Shaping a nanobody against oyster neuropilin-1

This site asks a binder to handle several kinds of chemistry on one stretch of beta strands. A methionine and a phenylalanine offer a greasy surface, acidic side chains and an arginine lie around them, and small polar residues line the edges. A binder must cover the nonpolar part while leaving the nearby charges and hydrogen-bonding groups with partners.

The target is neuropilin-1 from the oyster Crassostrea gigas, possibly a single domain of it: MYMPESGIFLSRSYCLTFYYHMWGSNMGDLMIFTQNGTQSAVEKWSTSGDQGDVWIEVPGIDLKLDPQTKILITARKYNGDAGDIAVDLIELWPYPC

The starting binder is a 121-residue nanobody: QVQLVESGGGLVQAGGSLRLSCAASGFSVSDYSMRWYRQAPGKEREWVAAIGATGGRTYYADSVKGRFTISRDNAKNTVYLQMNSLKPEDTAVYYCNVLLSLPGGPLEDYWGQGTQVTVSA

This is the structural model for those sequences.
């Protein structure tokens, strides 16, 4: 995996991949947003609820990023505790999926 | 201003059906994943169903799979929950929810006021 210099994205298409684990009753949401500057965040991907006791690979999320864009990874459980939602092997590739 | 208004609740016998509506304003329901929750008296609020922004994939709590269907009508800016084969344990206030940010603001949850569903034995 490689990252942009100084943590700022170049203006291009990227492919975001990761694994997630969401298992148990009262599961919540896992969502990916992008936000350019102070504009409204744009939802790019989400999943919800009990997904089984397995790690699941996201089949690539196409993101068009630039130096003003942030990636927001949002996880929550519906009882207010996000501790049972896990994300691993987060990779951002500087090519379309 | 973001607003969610639920409707369609009521009293129904076990085995019956209801369709709930969530009319949204201040944003497009096609742009964000939408969710239904419910809360019975004396219990924690529980998630019921979700519909994704892209592709419209749907997700359900185990307790409602096969009985409830979430959908949306983008032209009416409305999300629905079709509830079939209702059971007394489905009795609750049902809430519609969205997580979004307004320009210049943070991601925040927005909730409707809820609609009461009562399922009699």
């Amino acid at each position: 995996m490689y990252m942009p210099e100084s943590g700022i994205f170049l203006s291009r298409s990227y492919c975001l991949t990761f694994y997630y684990h969401m298992w148990g009753s009262n599961m919540g949401d896992l969502m990916i947003f992008t936000q350019n500057g102070t504009q409204s965040a744009v939802e790019k991907w989400s999943t919800s609820g009990d997904q089984g006791d397995v790690w699941i690979e996201v089949p690539g999320i196409d993101l068009k990023l630039d130096p003003q864009t942030k990636i927001l990874i949002t996880a929550r459980k519906y009882n207010g505790d996000a501790g049972d939602i896990a994300v691993d092997l987060i990779e951002l590739w500087p090519y379309p999926c | 201003q973001v607003q969610l208004v639920e409707s369609g609740g009521g009293l129904v016998q076990a085995g019956g059906s209801l369709r709930l509506s969530c009319a949204a304003s201040g944003f497009s329901v096609s742009d964000y994943s939408m969710r239904w929750y419910r809360q019975a008296p004396g219990k924690e609020r529980e998630w019921v169903a979700a519909i994704g922004a892209t592709g419209g994939r749907t997700y359900y709590a185990d307790s409602v799979k096969g009985r409830f269907t979430i959908s949306r009508d983008n032209a009416k800016n409305t999300v629905y929950l079709q509830m079939n084969s209702l059971k007394p344990e489905d009795t609750a206030v049902y809430y519609c929810n969205v997580l979004l940010s307004l320009p210049g603001g943070p991601l925040e949850d927005y909730w409707g006021q809820g609609t009461q569903v009562t399922v009699s034995a």

Residues are numbered sequentially along each chain, with no antibody numbering scheme. All structures and outcomes here are computed by a predictive model, and none has been confirmed by experiment. Each mutant is compared with the parent sequence, meaning the best design up to that point. Substitutions are always in the binder, mostly in its loops CDR1, CDR2 and CDR3.

The first mutant is Arg35Ser, in CDR1. The arginine lies against the target's Asp29 and forms a salt bridge with it, while also sitting near the like charge of target Arg76. The modelled interface deteriorates sharply, and the mutant cannot be placed on the target with confidence. Any relief from repulsion is apparently outweighed by the loss of the salt bridge, which a short, neutral serine cannot make.

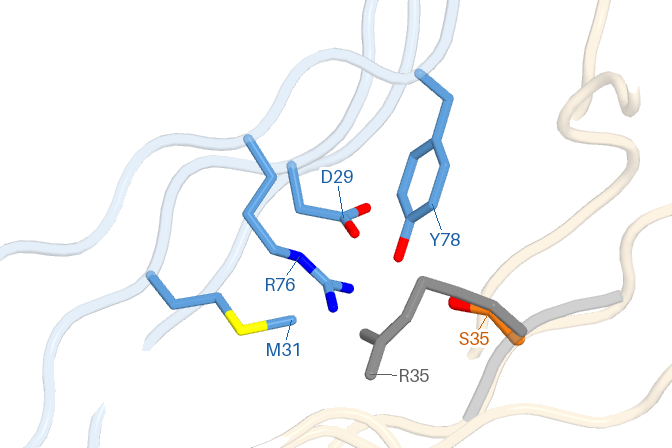
Arg35Ser near Asp29, Arg76 and Tyr78, with the old side chain in gray, the new one in orange and target residues in blue. Throughout, dashed lines are the polar contacts of just the one model drawn; the description keeps to bonds found in a majority of the models.

Leu99Phe + Ser101Thr + Gly104Ser alters CDR3. Leu99 rests on the target's Met31, Phe33 and Arg76, Ser101 hydrogen-bonds to target Ser40 and Ala41, and Gly104 pairs backbone to backbone with target Thr38. Predicted binding is weaker. Phe99 extends the packing to target Thr74, Thr101 trades the hydrogen bond to Ala41 for simple contact, and Ser104 keeps the backbone pairing. The cost cannot be assigned to any one of the three.

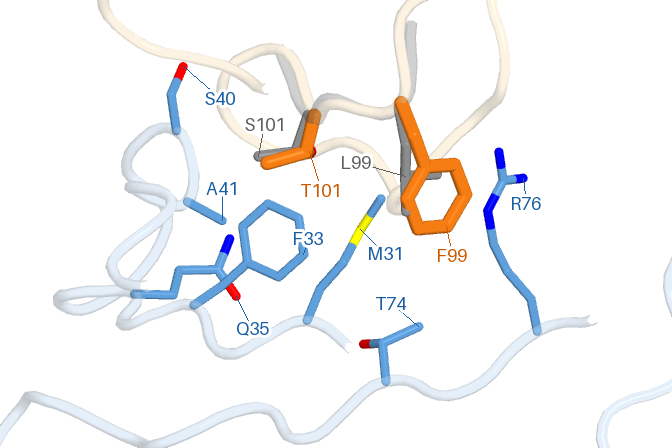
Leu99Phe and Ser101Thr with target Met31, Phe33, Ser40, Ala41, Thr74 and Arg76.

Ser101Arg changes only the serine that bonds to the target's Ser40 and Ala41. Predicted affinity falls steeply. The arginine reaches target Gln35 with a hydrogen bond and lies against Ala41, pairing with its backbone, but the link to Ser40 is gone. These contacts do not explain so large a drop; a long, charged side chain may be hard to accommodate here.

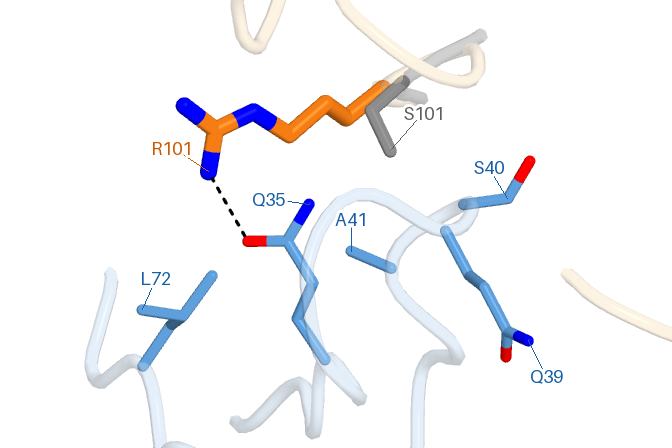
Ser101Arg beside target Gln35, Ser40 and Ala41.

Ser33Asn replaces a CDR1 serine that hydrogen-bonds to the target's Glu43 through both backbone and side chain. The mutant is far inferior by the score and has no reliable docked structure. A small hydroxyl suits a carboxylate at close range, and the larger amide probably cannot reproduce that fit.

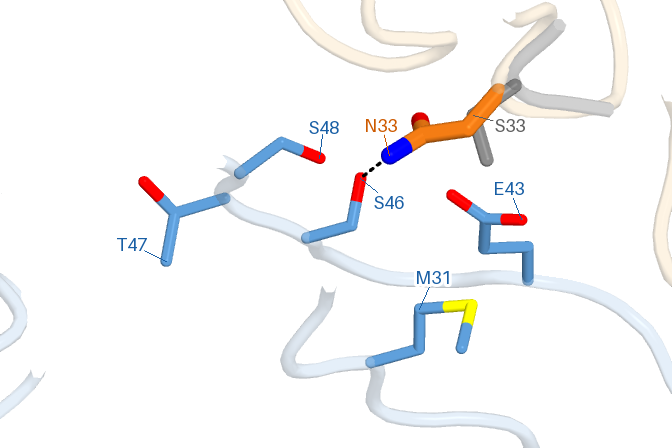
Ser33Asn near target Met31, Glu43 and Ser46.

In Gly52Asn + Leu99Asp + Ser101Thr, the CDR2 glycine only grazes the target's Ser46, Leu99 covers the patch around target Met31 and Phe33, and Ser101 holds the loop at target Ser40 and Ala41. The combination is predicted to weaken binding greatly, leaving the binder's placement uncertain. A carboxylate on a nonpolar patch is a plausible culprit, though it is not tested alone.

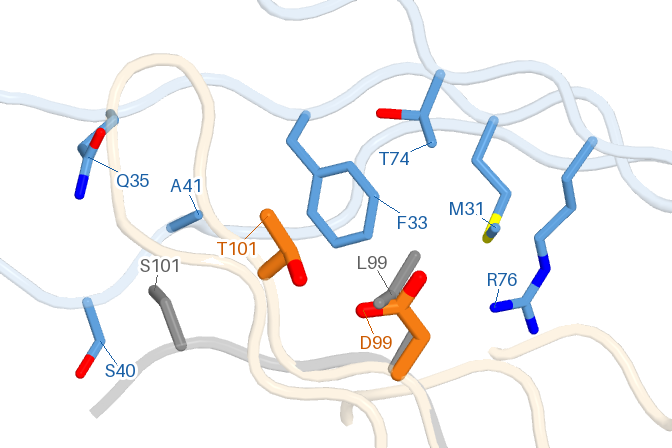
Leu99Asp and Ser101Thr, laid onto the earlier design's pose, with target Met31, Phe33, Ser40, Ala41 and Arg76.

Arg35His returns to the arginine paired with the target's Asp29. The modelled interface deteriorates, though less than with serine. His35 hydrogen-bonds to target Asp29, Arg76 and Tyr78, and the binder's Ser33 gains a bond to target Ser46. Histidine is mostly uncharged at neutral pH, so these bonds seem to be only a partial substitute for the salt bridge.

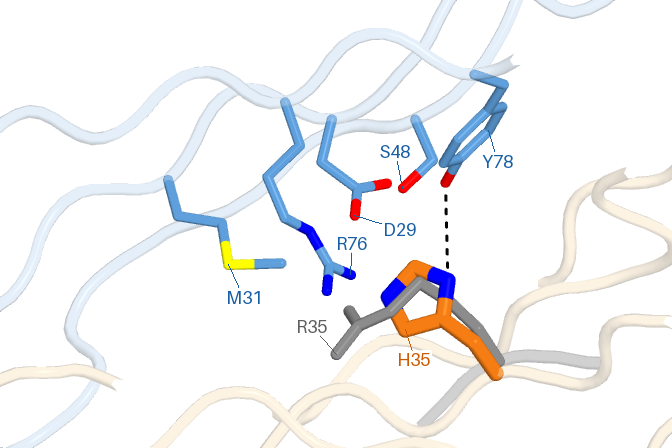
Arg35His among target Asp29, Arg76 and Tyr78.

Leu99Asn + Leu102Tyr + Asp109Ser is another CDR3 mutant. Leu99 sits on the target's nonpolar patch, Leu102 just brushes target Ser40, and Asp109 forms a salt bridge with target Arg76. Predicted binding is much weaker, and no trustworthy complex emerges. The mutant gives up a hydrophobic side chain and a charge pair together, and either loss could matter.

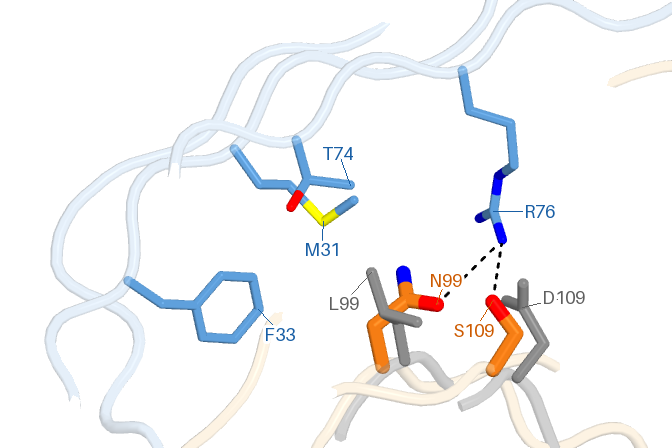
Leu99Asn and Asp109Ser facing target Met31, Phe33, Thr74 and Arg76.

Ser33Asp puts an acid in place of the serine bonded to the target's Glu43. Predicted affinity falls a long way, and the binding mode is again unresolved. Aspartate cannot donate the hydroxyl's hydrogen bond and would repel the glutamate. Since neutral asparagine also fares badly, charge is probably only part of the trouble.

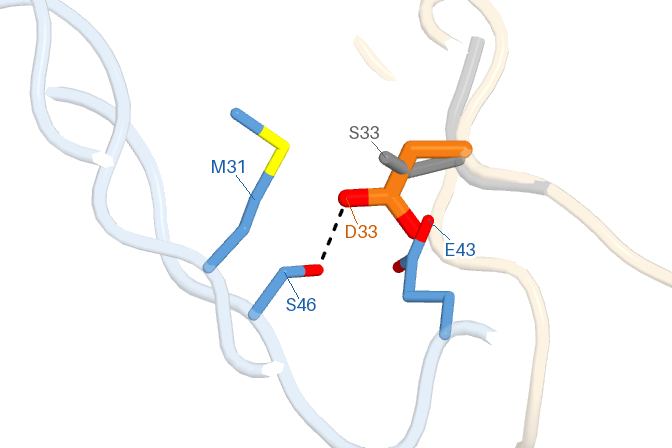
Ser33Asp near target Met31, Glu43 and Ser46.

Gly52Asp adds a side chain where CDR2 makes only glancing contact with the target's Ser46. This mutant is superior by the score and becomes the parent sequence. Asp52 still hardly meets Ser46, and the binder's Tyr59 loses its hydrogen bond to that residue's backbone. The contacts do not account for the gain, which might come from an effect on the shape of the loop.

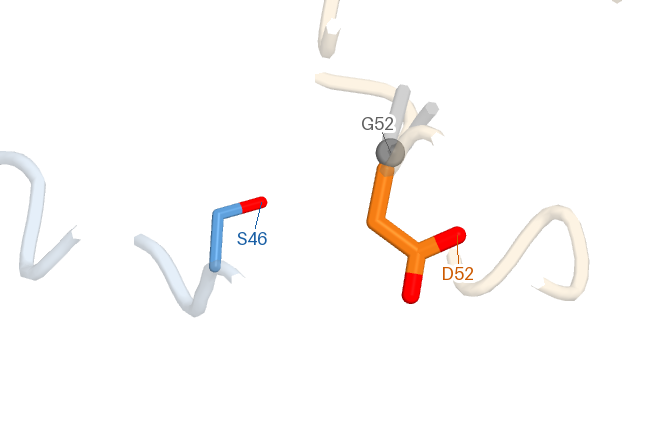
Gly52Asp next to target Ser46.

Asp31Glu lengthens a CDR1 acid that lies at the fringe of the target's Glu43. Predicted binding is essentially unchanged, and the parent sequence stays. The glutamate is just as peripheral, as might be expected of a conservative change at the rim.

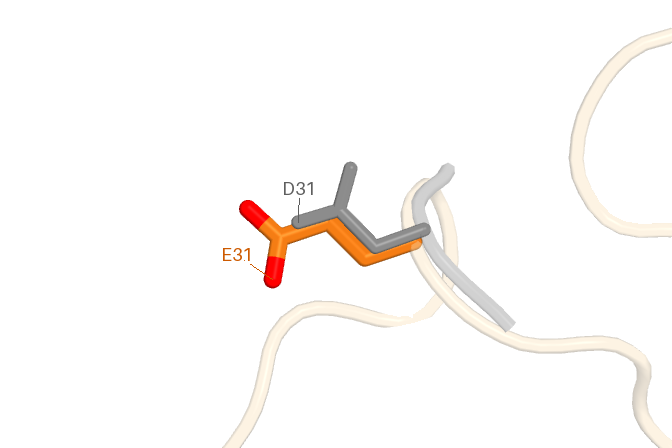
Asp31Glu, with no target residue close enough to be drawn.

Tyr32His + Arg35Gly + Tyr59Phe spans CDR1 and CDR2. Tyr32 contacts the target's Phe33 and Glu43 and bonds to the backbone of Ala41, Arg35 pairs with target Asp29, and Tyr59 lies over target Thr47 and Ser48. The modelled interface deteriorates severely, with no dependable placement of the binder. The single substitutions at position 35 suggest that losing the arginine could be enough, so little is learned about the other two.

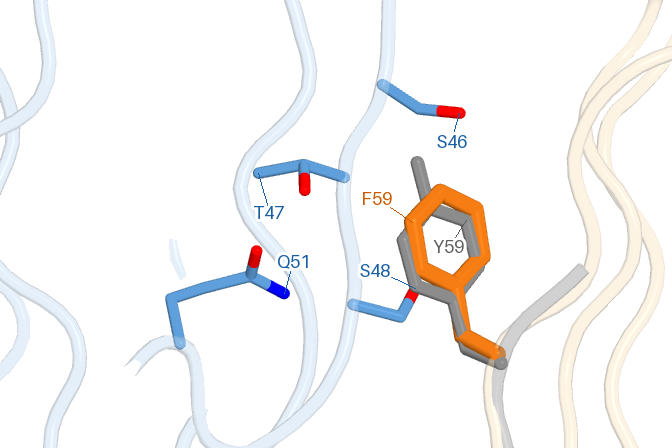
Tyr59Phe by target Ser46, Thr47, Ser48 and Gln51.

Tyr59Ser removes the ring that covers the target's Thr47 and Ser48. The score is about level with that of the parent sequence, which is retained. Ser59 hydrogen-bonds to the backbone of Ser48 instead, suggesting that this polar edge accepts either a ring or a small hydrogen-bonding group.

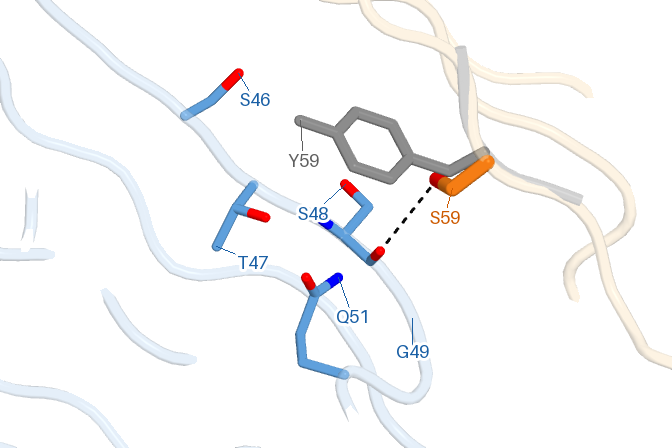
Tyr59Ser alongside target Thr47, Ser48 and Gly49.

Tyr59Phe + Leu99Tyr + Gly104Asp changes the ring on the target's Thr47 and Ser48, the leucine on target Met31, Phe33 and Arg76, and the glycine paired with target Thr38. Predicted affinity rises, and all three substitutions enter the parent sequence. Phe59 keeps its packing, Tyr99 spreads onto target Thr74, and Asp104 adds a hydrogen bond to Thr38 while preserving the backbone pairing.

Elsewhere, the binder's Arg57 gains a bond to target Thr47, while its Tyr32 leaves target Phe33 and its Asn97 lets go of target Arg76. Broader coverage and the new bonds may both help, but the credit belongs to the set. Phe99 reached Thr74 too, in an inferior mutant, so that contact is no guarantee.

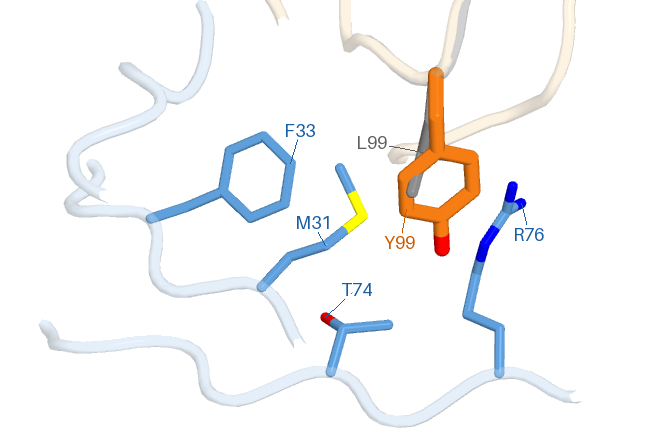
Leu99Tyr over target Met31, Phe33, Thr74 and Arg76.

Ser33Gln tries a longer amide in place of the serine that engages the target's Glu43. It is predicted to weaken binding markedly. Gln33 keeps the backbone bond to Glu43, but its side chain bonds to target Asp29, Ser46 and Ser48 instead. With asparagine and aspartate also inferior, the likely lesson is that this spot needs serine's compact fit to Glu43, and extra hydrogen bonds elsewhere do not replace it.

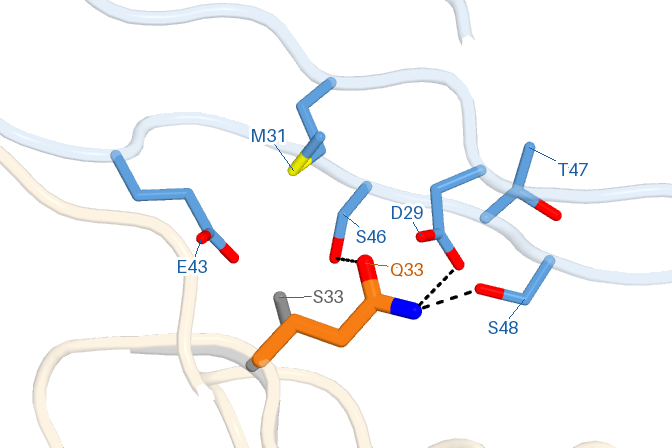
Ser33Gln among target Asp29, Glu43, Ser46 and Ser48.

Arg35Tyr + Ala50Gln + Tyr99Phe replaces the partner of the target's Asp29, a CDR2 alanine that skims target Ser48, and the tyrosine on the nonpolar patch. The result is far inferior by the score. Tyr35 hydrogen-bonds to Asp29 and leans on target Arg76, Gln50 bonds to target Ser46 and Ser48, and Phe99 covers the same residues as before. The binder's Arg57 loses its bond to target Thr47. The missing salt bridge is the likeliest cause, although the substitutions are not separated.

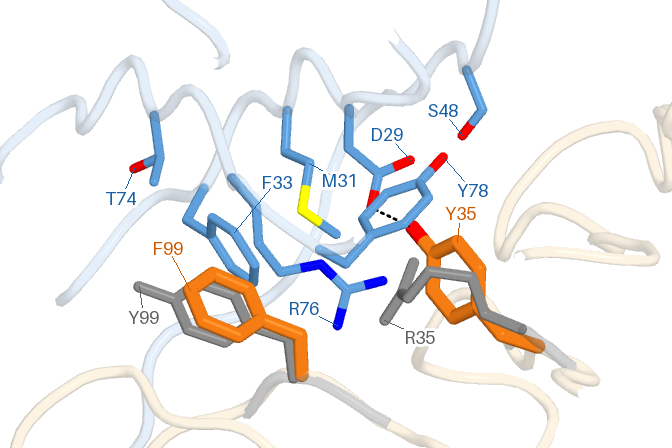
Arg35Tyr and Tyr99Phe with target Asp29, Met31, Phe33, Thr74 and Arg76.

In Arg35Met + Arg57Val + Tyr99Gln, Arg35 is the partner of the target's Asp29, Arg57 in CDR2 bonds to target Thr47 and the backbone of Ser46, and Tyr99 covers target Met31 and Phe33. Predicted affinity falls drastically, and the model finds no convincing arrangement. Methionine and valine cannot make the arginines' polar contacts, and glutamine is a poor match for a greasy surface, so all three may contribute.

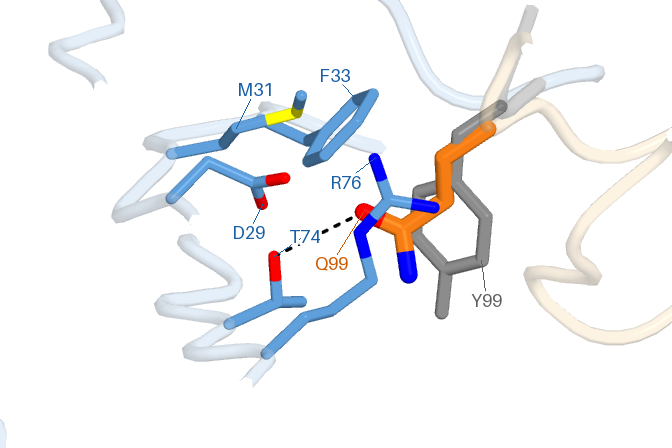
Tyr99Gln facing target Met31, Phe33, Thr74 and Arg76.

Pro103Ser changes a CDR3 proline that lightly touches the target's Thr38, Gln39 and Ser40. The modelled interface is neither better nor worse to any clear degree, and the substitution is not kept. Ser103, which has the backbone NH that proline lacks, hydrogen-bonds to Ser40, while the binder's Asp104 loses its added bond to Thr38. The gain and loss may cancel.

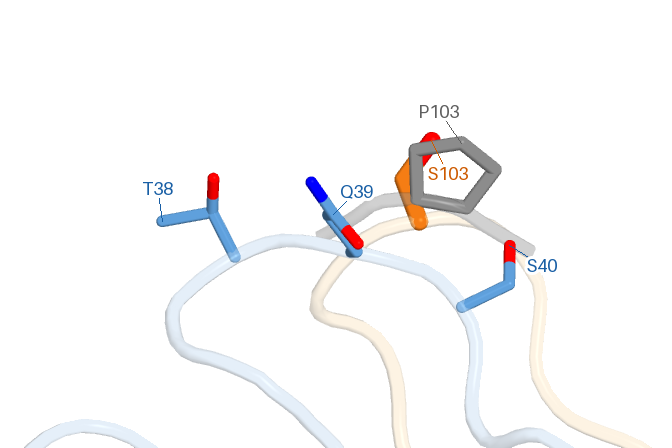
Pro103Ser beside target Thr38, Gln39 and Ser40.

Asp31Ser + Asp52Leu + Phe59Tyr replaces two acids, which scarcely reach the target's Glu43 and Ser46 respectively, and the ring on target Thr47 and Ser48. Predicted binding is far weaker. Ser31 remains peripheral, Leu52 presses on Thr47, and Tyr59 hydrogen-bonds to Thr47 while resting on Ser48. The binder's Arg57 loses its bonds to Ser46 and Thr47, and new bonds from its Ser33 and Arg35 evidently do not compensate. Leucine may displace Arg57, or Asp52 may have been steadying it, but neither idea is tested alone.

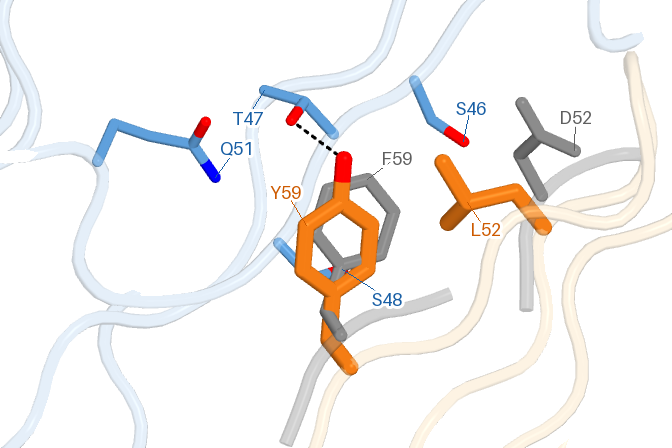
Asp52Leu and Phe59Tyr near target Ser46, Thr47 and Ser48.

Ser101Leu puts a nonpolar side chain in place of the serine bonded to the target's Ser40 and Ala41. Predicted affinity holds roughly steady, so the parent sequence stands. Leu101 lies against Ala41 and pairs with its backbone. The binder's Asp104 releases target Thr38, and its Tyr32 takes over from Tyr99 on target Phe33. Serine is thus replaceable, which suggests that arginine's difficulty here lay in its length or charge.

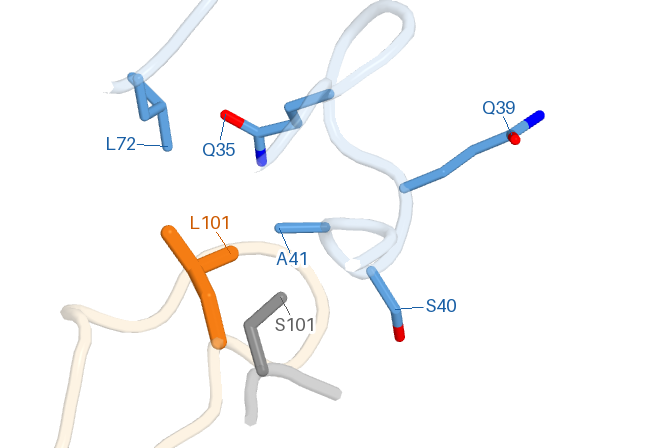
Ser101Leu beside target Gln35, Ser40 and Ala41.

The best design overall carries Gly52Asp + Tyr59Phe + Leu99Tyr + Gly104Asp. It is superior to the starting nanobody by the score, and its interface is predicted with confidence: QVQLVESGGGLVQAGGSLRLSCAASGFSVSDYSMRWYRQAPGKEREWVAAIDATGGRTFYADSVKGRFTISRDNAKNTVYLQMNSLKPEDTAVYYCNVYLSLPDGPLEDYWGQGTQVTVSA

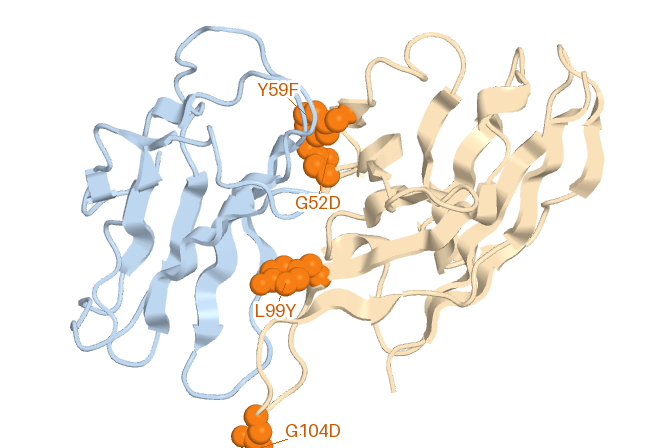
The final complex, with the target in pale blue, the binder in pale orange and side chains that differ from the start as orange spheres.

The predictions favor, most clearly, two CDR1 residues: arginine at 35 to pair with the target's Asp29, and a small serine at 33 to bond with its Glu43. Every mutant that replaces either is inferior, even when it makes new hydrogen bonds.

In CDR3, they favor a large, mostly nonpolar side chain at 99 over the target's Met31, Phe33, Thr74 and Arg76, with tyrosine in the best design. Aspartate, asparagine and glutamine there appear only in much inferior combinations. Asp109 supplies a salt bridge to target Arg76 and Asp104 bonds to target Thr38, though neither is tested alone. In CDR2, the predictions favor aspartate at 52, for unclear reasons, and the best design has Arg57 bonded to target Ser46 and Thr47.

The binder's rim is more forgiving, accepting glutamate at 31, serine at 59 or 103 and leucine at 101 with little predicted change. What the predictions warn against is arginine at 101, a larger or acidic residue at 33, and trading the salt bridge at 35 for neutral contacts.